# Reading a minibinder's interface with a DUF4286 family protein

The target is a DUF4286 family protein from Sphingobacteriaceae, with this sequence: MFIYNITILIEESIEQEWLSWVKINFIQTVMETGFFQSYQMLQVTDSPNEGLTYCVQFRTNEISSLQSYQSLYAPQIESEQQLAFANQLVTFSSTMKIIDEQ

Its binding site includes a helix carrying E78, S79, Q82 and L83, a loop from A86 to Q88, a strand from L89 to T95, and parts of nearby strands.

The starting minibinder has 76 residues: SKLATIIMTVIIELDEENQTVIVDVHTSASDGKESKKRAMMTLDNFKDNRDALAKAMQKTLGLPPSAVDGVFEALN

Backbone model:
């Protein structure tokens, strides 16, 4: 099981608009590519960064699906968030493998 | 190990179509540990908010301050 993690640092002032936008536009669009089976959204409650920190985690059983998303869709889909909230957020992404879970 | 080799590769890309800056950081250590991390921001954010972005990049990408300074100077 693999996770595509996107950490999103936002200005506090945009939180409510961004929460609505990210659920309706970003997450739905990524899921509609068909490369991920599920997602979860988290807030980091003790972030060392200024502003607010959220994570969106997309799950797949196939590393090839994650790699295909990154090559085919990620630049276009993920840039939409940057353009919609220019100067008010930055994103950090990473790939993780689930090593153990209950 | 007391002595380990760490190789850090930083690739900076301007995506002109989307007017975004992408910073890729690949770290590999001689003990086999690897990480791949990416930051994405608009070109305007990159230019206008250097101080705040530099702090976030140091913490989240694990870059030393001098490497982050190099990122911002690469596109000037």

The binder's third strand pairs with the target strand, and its first helix lies over target V90 and F92. Every structure and binding outcome here comes from computation rather than experiment. Each variant is compared with the baseline, the best design up to that point.

## 1. M40->N

Would M40->N be considered an affinity-maturing mutation?

No, it is predicted to erode affinity. Binder M40, on the third strand, lies against target E78, S79 and Q82. Asparagine keeps the backbone hydrogen bonds and the contact with Q82 but loses E78 and S79, suggesting that it is too short and polar to cover this helix face.

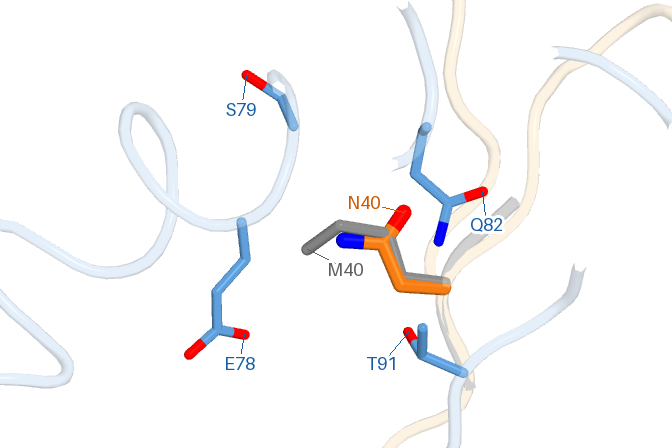
M40->N is shown with the old side chain in gray, the new one in orange, and target E78, S79, Q82 and T91 in blue. In every panel, a dashed line is a polar contact in that particular model; only those that persist from model to model count as bonds in the text.

## 2. R38->P

Relative to the baseline, is the R38->P variant a tighter or a looser binder?

Far looser, by prediction, with no reliable bound arrangement. Binder R38, also on the third strand, shares a backbone hydrogen bond with target S93. Proline lacks an amide hydrogen and restricts the backbone, so it may disrupt the strand pairing.

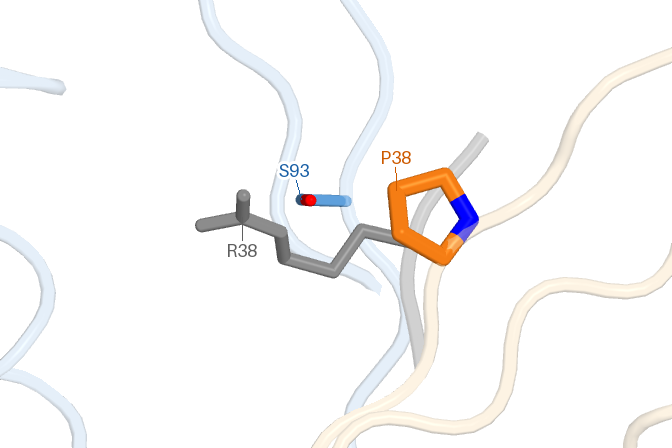
R38->P is shown with target S93.

## 3. A39->R

Does A39->R do anything to binding at all?

Yes, it greatly weakens predicted binding. The small methyl group of binder A39 rests on target F92, in the middle of the paired strand. The variant cannot be placed with confidence, plausibly because a long, charged arginine does not fit against that aromatic ring.

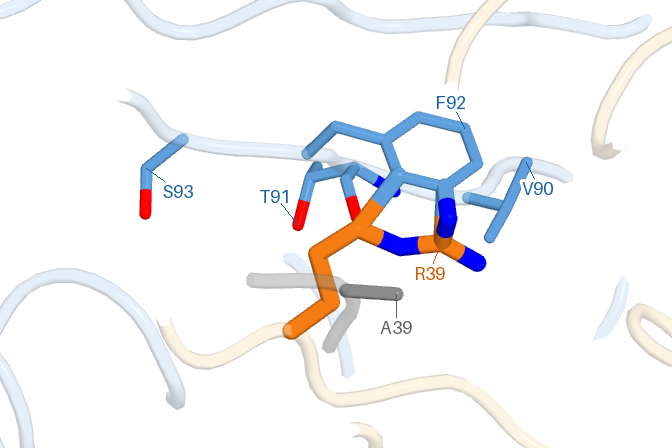
A39->R is shown with target V90, T91, F92 and S93.

## 4. N18->S and R38->E

Is there reason to worry about combining N18->S and R38->E?

Yes, binding is predicted to worsen. Binder loop position 18 trades contact with target S79 for L83. Binder E38 keeps the backbone bond to target S93 but brings a negative charge near target E78. Repulsion is a reasonable suspect, although this variant does not separate the two mutations.

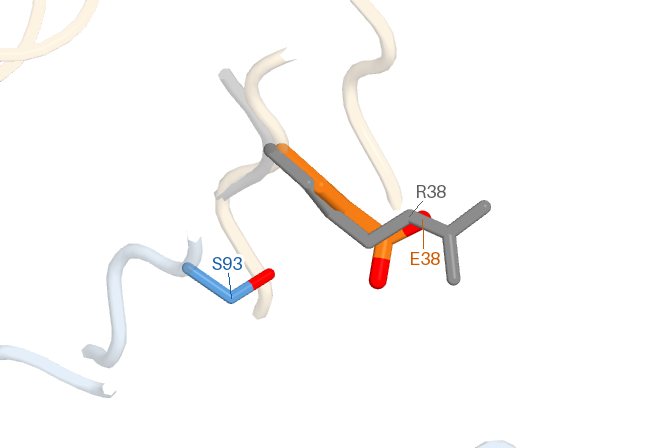
R38->E is shown with target S93.

## 5. N45->Y

Would N45->Y count as an affinity-maturing mutation?

Yes, it improves predicted affinity and joins the baseline. Binder N45, in the first helix, touches target N87 and hydrogen-bonds with it and the L89 backbone. Tyrosine gives up those bonds and spreads over target N87, Q88, L89 and V90. Binder D44 also gains contact with target N87, while binder L53 leaves target V90. The ring's broad coverage seems to outweigh what is lost.

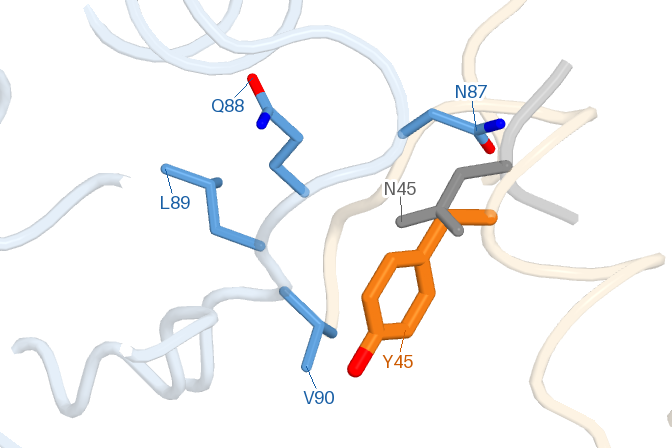
N45->Y is shown with target N87, Q88, L89 and V90.

## 6. R38->L

Does the R38->L variant bind more tightly or more loosely than the baseline?

It is predicted to bind much more loosely, and no trustworthy complex emerges. Leucine could in principle keep the backbone bond to target S93, so the contacts do not explain the loss. Arginine's positive charge may suit the neighborhood of target E78, an idea that also fits the proline and glutamate variants.

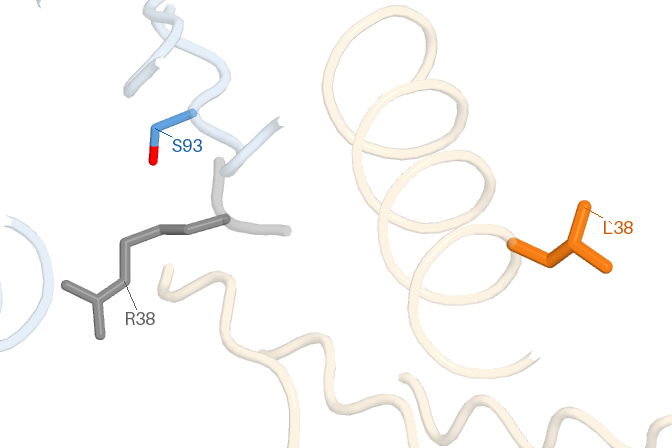
R38->L is laid onto the earlier design's pose, with target S93.

## 7. K36->I and A52->T

Do K36->I and A52->T together have any effect on binding?

Not really: the pair is predicted to be neutral and is not kept. Binder strand position 36 only grazes target S93, S94 and T95 with either side chain. In the first helix, binder T52 gains a hydrogen bond to target E50, while binder M57 loses contact with target F92. These shifts may be minor, or they may cancel.

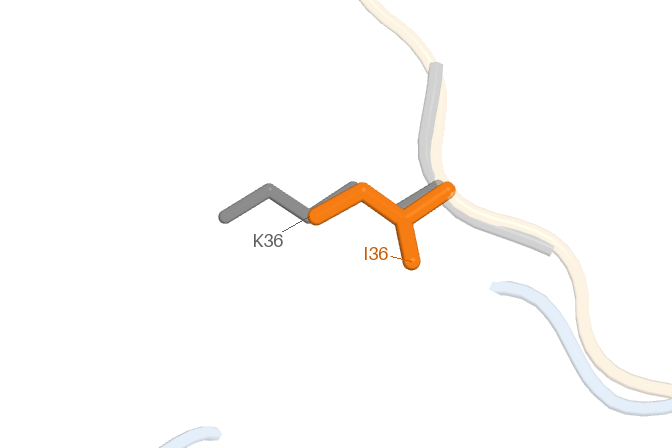
K36->I is shown with no target residue close enough to be drawn.

## 8. A52->K

Should A52->K raise concern about binding?

No, it is expected to enhance binding, and it enters the baseline. Alanine hardly reaches target E50, whereas lysine lies against it and forms a salt bridge with target E11. A long, positive side chain appears to suit this acidic patch, where the shorter threonine offers only a hydrogen bond.

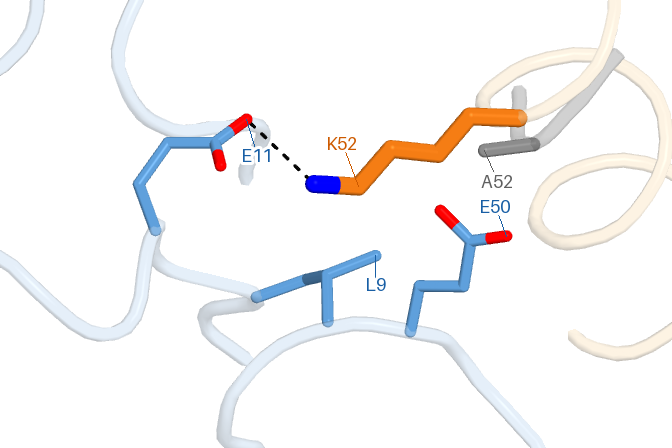
A52->K is shown with target L9, E11 and E50.

## 9. Y45->I

Does Y45->I mature affinity?

No, predicted affinity falls sharply. In this baseline, binder Y45 covers target N87, Q88 and L89 and hydrogen-bonds to target E11. Isoleucine touches target N87, L89 and V90 but loses Q88 and E11. Binder T42 also loses its bond to the target N87 backbone, and gains elsewhere, including a salt bridge from binder K52 to target E50, do not compensate. Tyrosine's flat ring and hydroxyl probably provide a reach that isoleucine lacks.

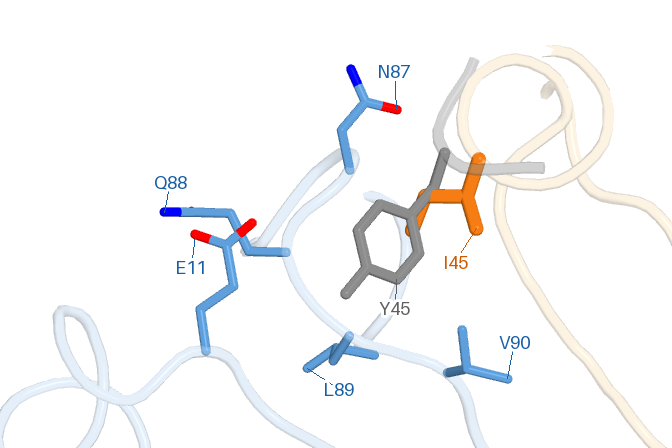
Y45->I is shown with target E11, N87, Q88, L89 and V90.

## 10. T42->Y and D44->T

Is the variant with T42->Y and D44->T tighter or looser than the baseline?

Far looser in the prediction, which yields no dependable binding position. Binder T42, on the third strand, nestles against target Q82 and A86 and hydrogen-bonds to N87, which binder D44 only brushes. A bulky tyrosine could crowd the target loop, but neither mutation is tested alone.

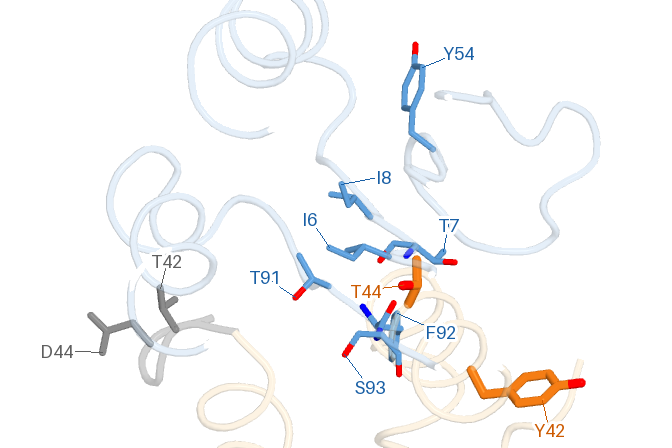
T42->Y and D44->T are laid onto the earlier design's pose, with target residues including T7, Y54, T91, F92 and S93.

## 11. T20->I and T60->Y

Do T20->I and T60->Y change binding at all?

Yes, they strengthen predicted binding, and both are carried forward. On the binder's second strand, T20 touches only target Q82, while isoleucine also reaches S79 and L83. In the binder's first helix, T60 touches target F92, while tyrosine extends to T7 and L9 as well. Both larger side chains plausibly bury more nonpolar surface, though the credit cannot be divided between them.

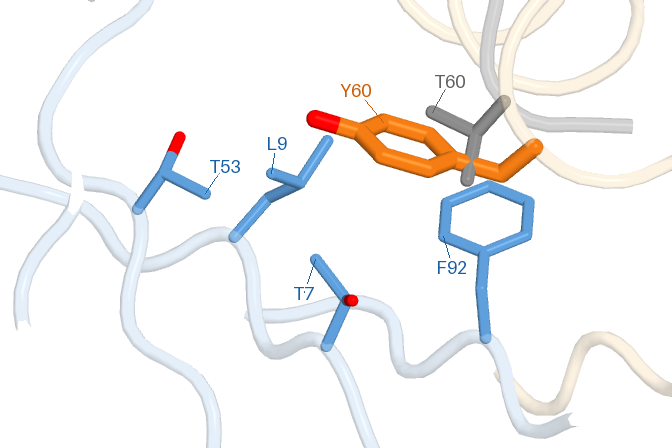
T60->Y is shown with target T7, L9, T53 and F92.

## 12. I12->V

Is I12->V a threat to binding?

No, it seems to leave predicted binding alone, so the baseline stands. Neither side chain at this position on the binder's first strand makes lasting contact with the target. Binder K52, K59 and Y60 pick up contacts with target E50, without evident benefit.

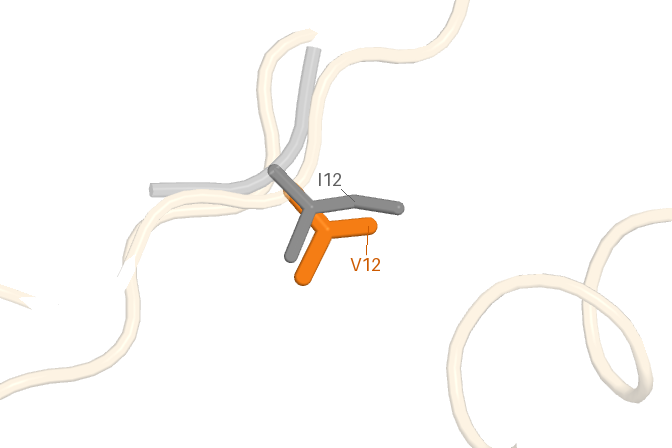
I12->V is shown with no target residue near enough to appear.

## 13. A4->I

Would A4->I qualify as affinity maturation?

No, computed affinity stays flat, and the mutation is not kept. Binder position 4 lies in a loop that does not consistently touch the target, so the added bulk likely has nothing there to cover. The same contacts with target E50 appear, and binder T42 loses a backbone hydrogen bond to target Q82.

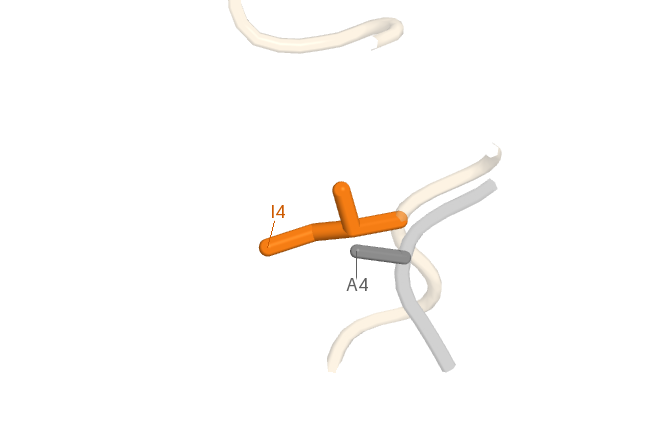
A4->I is shown with no target residue within drawing range.

## 14. M40->W and M41->I

Do M40->W and M41->I make a tighter or a looser binder than the baseline?

A looser one, by prediction. Binder W40 keeps methionine's contacts and adds target A74, while binder position 41 still rests on target V90. Next door, however, binder T42 loses hydrogen bonds to target Q82 and the N87 backbone. The new side chains may nudge the strand out of its preferred position, and either could be responsible.

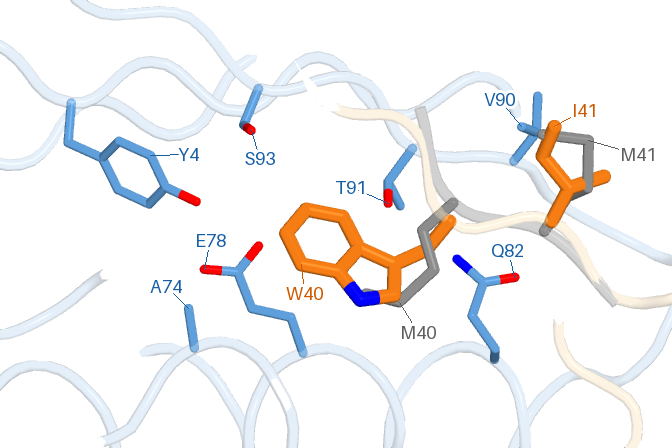
M40->W and M41->I are shown with target residues including A74, E78, Q82, V90 and T91.

## 15. A4->I and E13->T

Does pairing A4->I with E13->T do anything to binding?

Not really: modelled binding is about the same, and the baseline is unchanged. Binder loop position 4 and first-strand position 13 form no persistent target contacts before or after mutation. The extra contacts with target E50 recur, again without a gain.

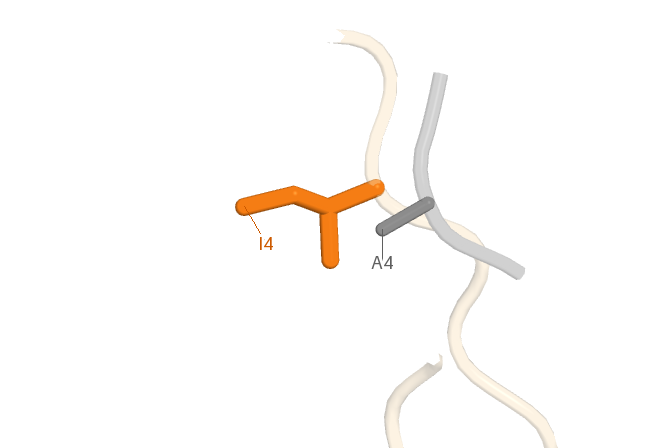
A4->I is shown with no target residue close enough to include.

## 16. R38->E and D44->L

Should combining R38->E and D44->L be a worry?

Yes, binding is predicted to worsen greatly, with no convincing bound structure. In the baseline, binder R38 pairs with target S93 and binder D44 touches target N87. The result fits the other replacements of R38, but losing a polar residue beside the target loop may contribute too.

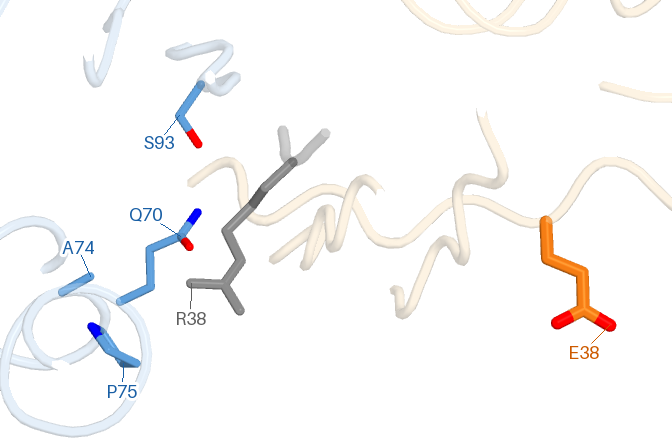
R38->E is laid onto the earlier design's pose, with target Q70, A74, P75 and S93.

## The resulting design

The best design is variant 11, which carries T20->I, N45->Y, A52->K and T60->Y. It is predicted to bind far better than the start, and its interface is modelled with confidence.

Its sequence is: SKLATIIMTVIIELDEENQIVIVDVHTSASDGKESKKRAMMTLDYFKDNRDKLAKAMQKYLGLPPSAVDGVFEALN

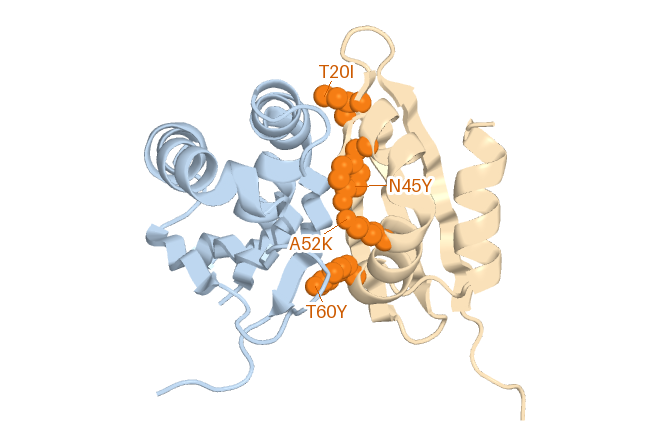
The whole final complex is shown with the target in pale blue, the binder in pale orange, and side chains that differ from the start as orange spheres.

## What this target wants from a binder

The predictions favor a binder strand that pairs with target T91 and S93. Along it, they favor arginine at binder position 38, a small alanine at 39 against target F92, and a flexible methionine at 40 against the target helix. Binder M41 covers target V90, and the compact, polar binder T42 bonds to the target loop, though neither is varied alone.

Around that strand, the predictions favor tyrosine at binder position 45, across target N87 to V90, and the combination of isoleucine at 20 and tyrosine at 60, which extends coverage to target L83, T7 and L9. Nonpolar binder A56, M57 and L61 also gather around target F92. Lysine is favored at binder position 52, near target E11 and E50, although its salt bridge is not a steady feature of the final model.

The predictions argue against proline, leucine and probably glutamate at binder position 38, arginine at 39, asparagine at 40 and isoleucine at 45. Large aromatic side chains at 40 or 42 are suspect, on the evidence of paired mutations only, and the mutations tried away from the interface bring no predicted benefit.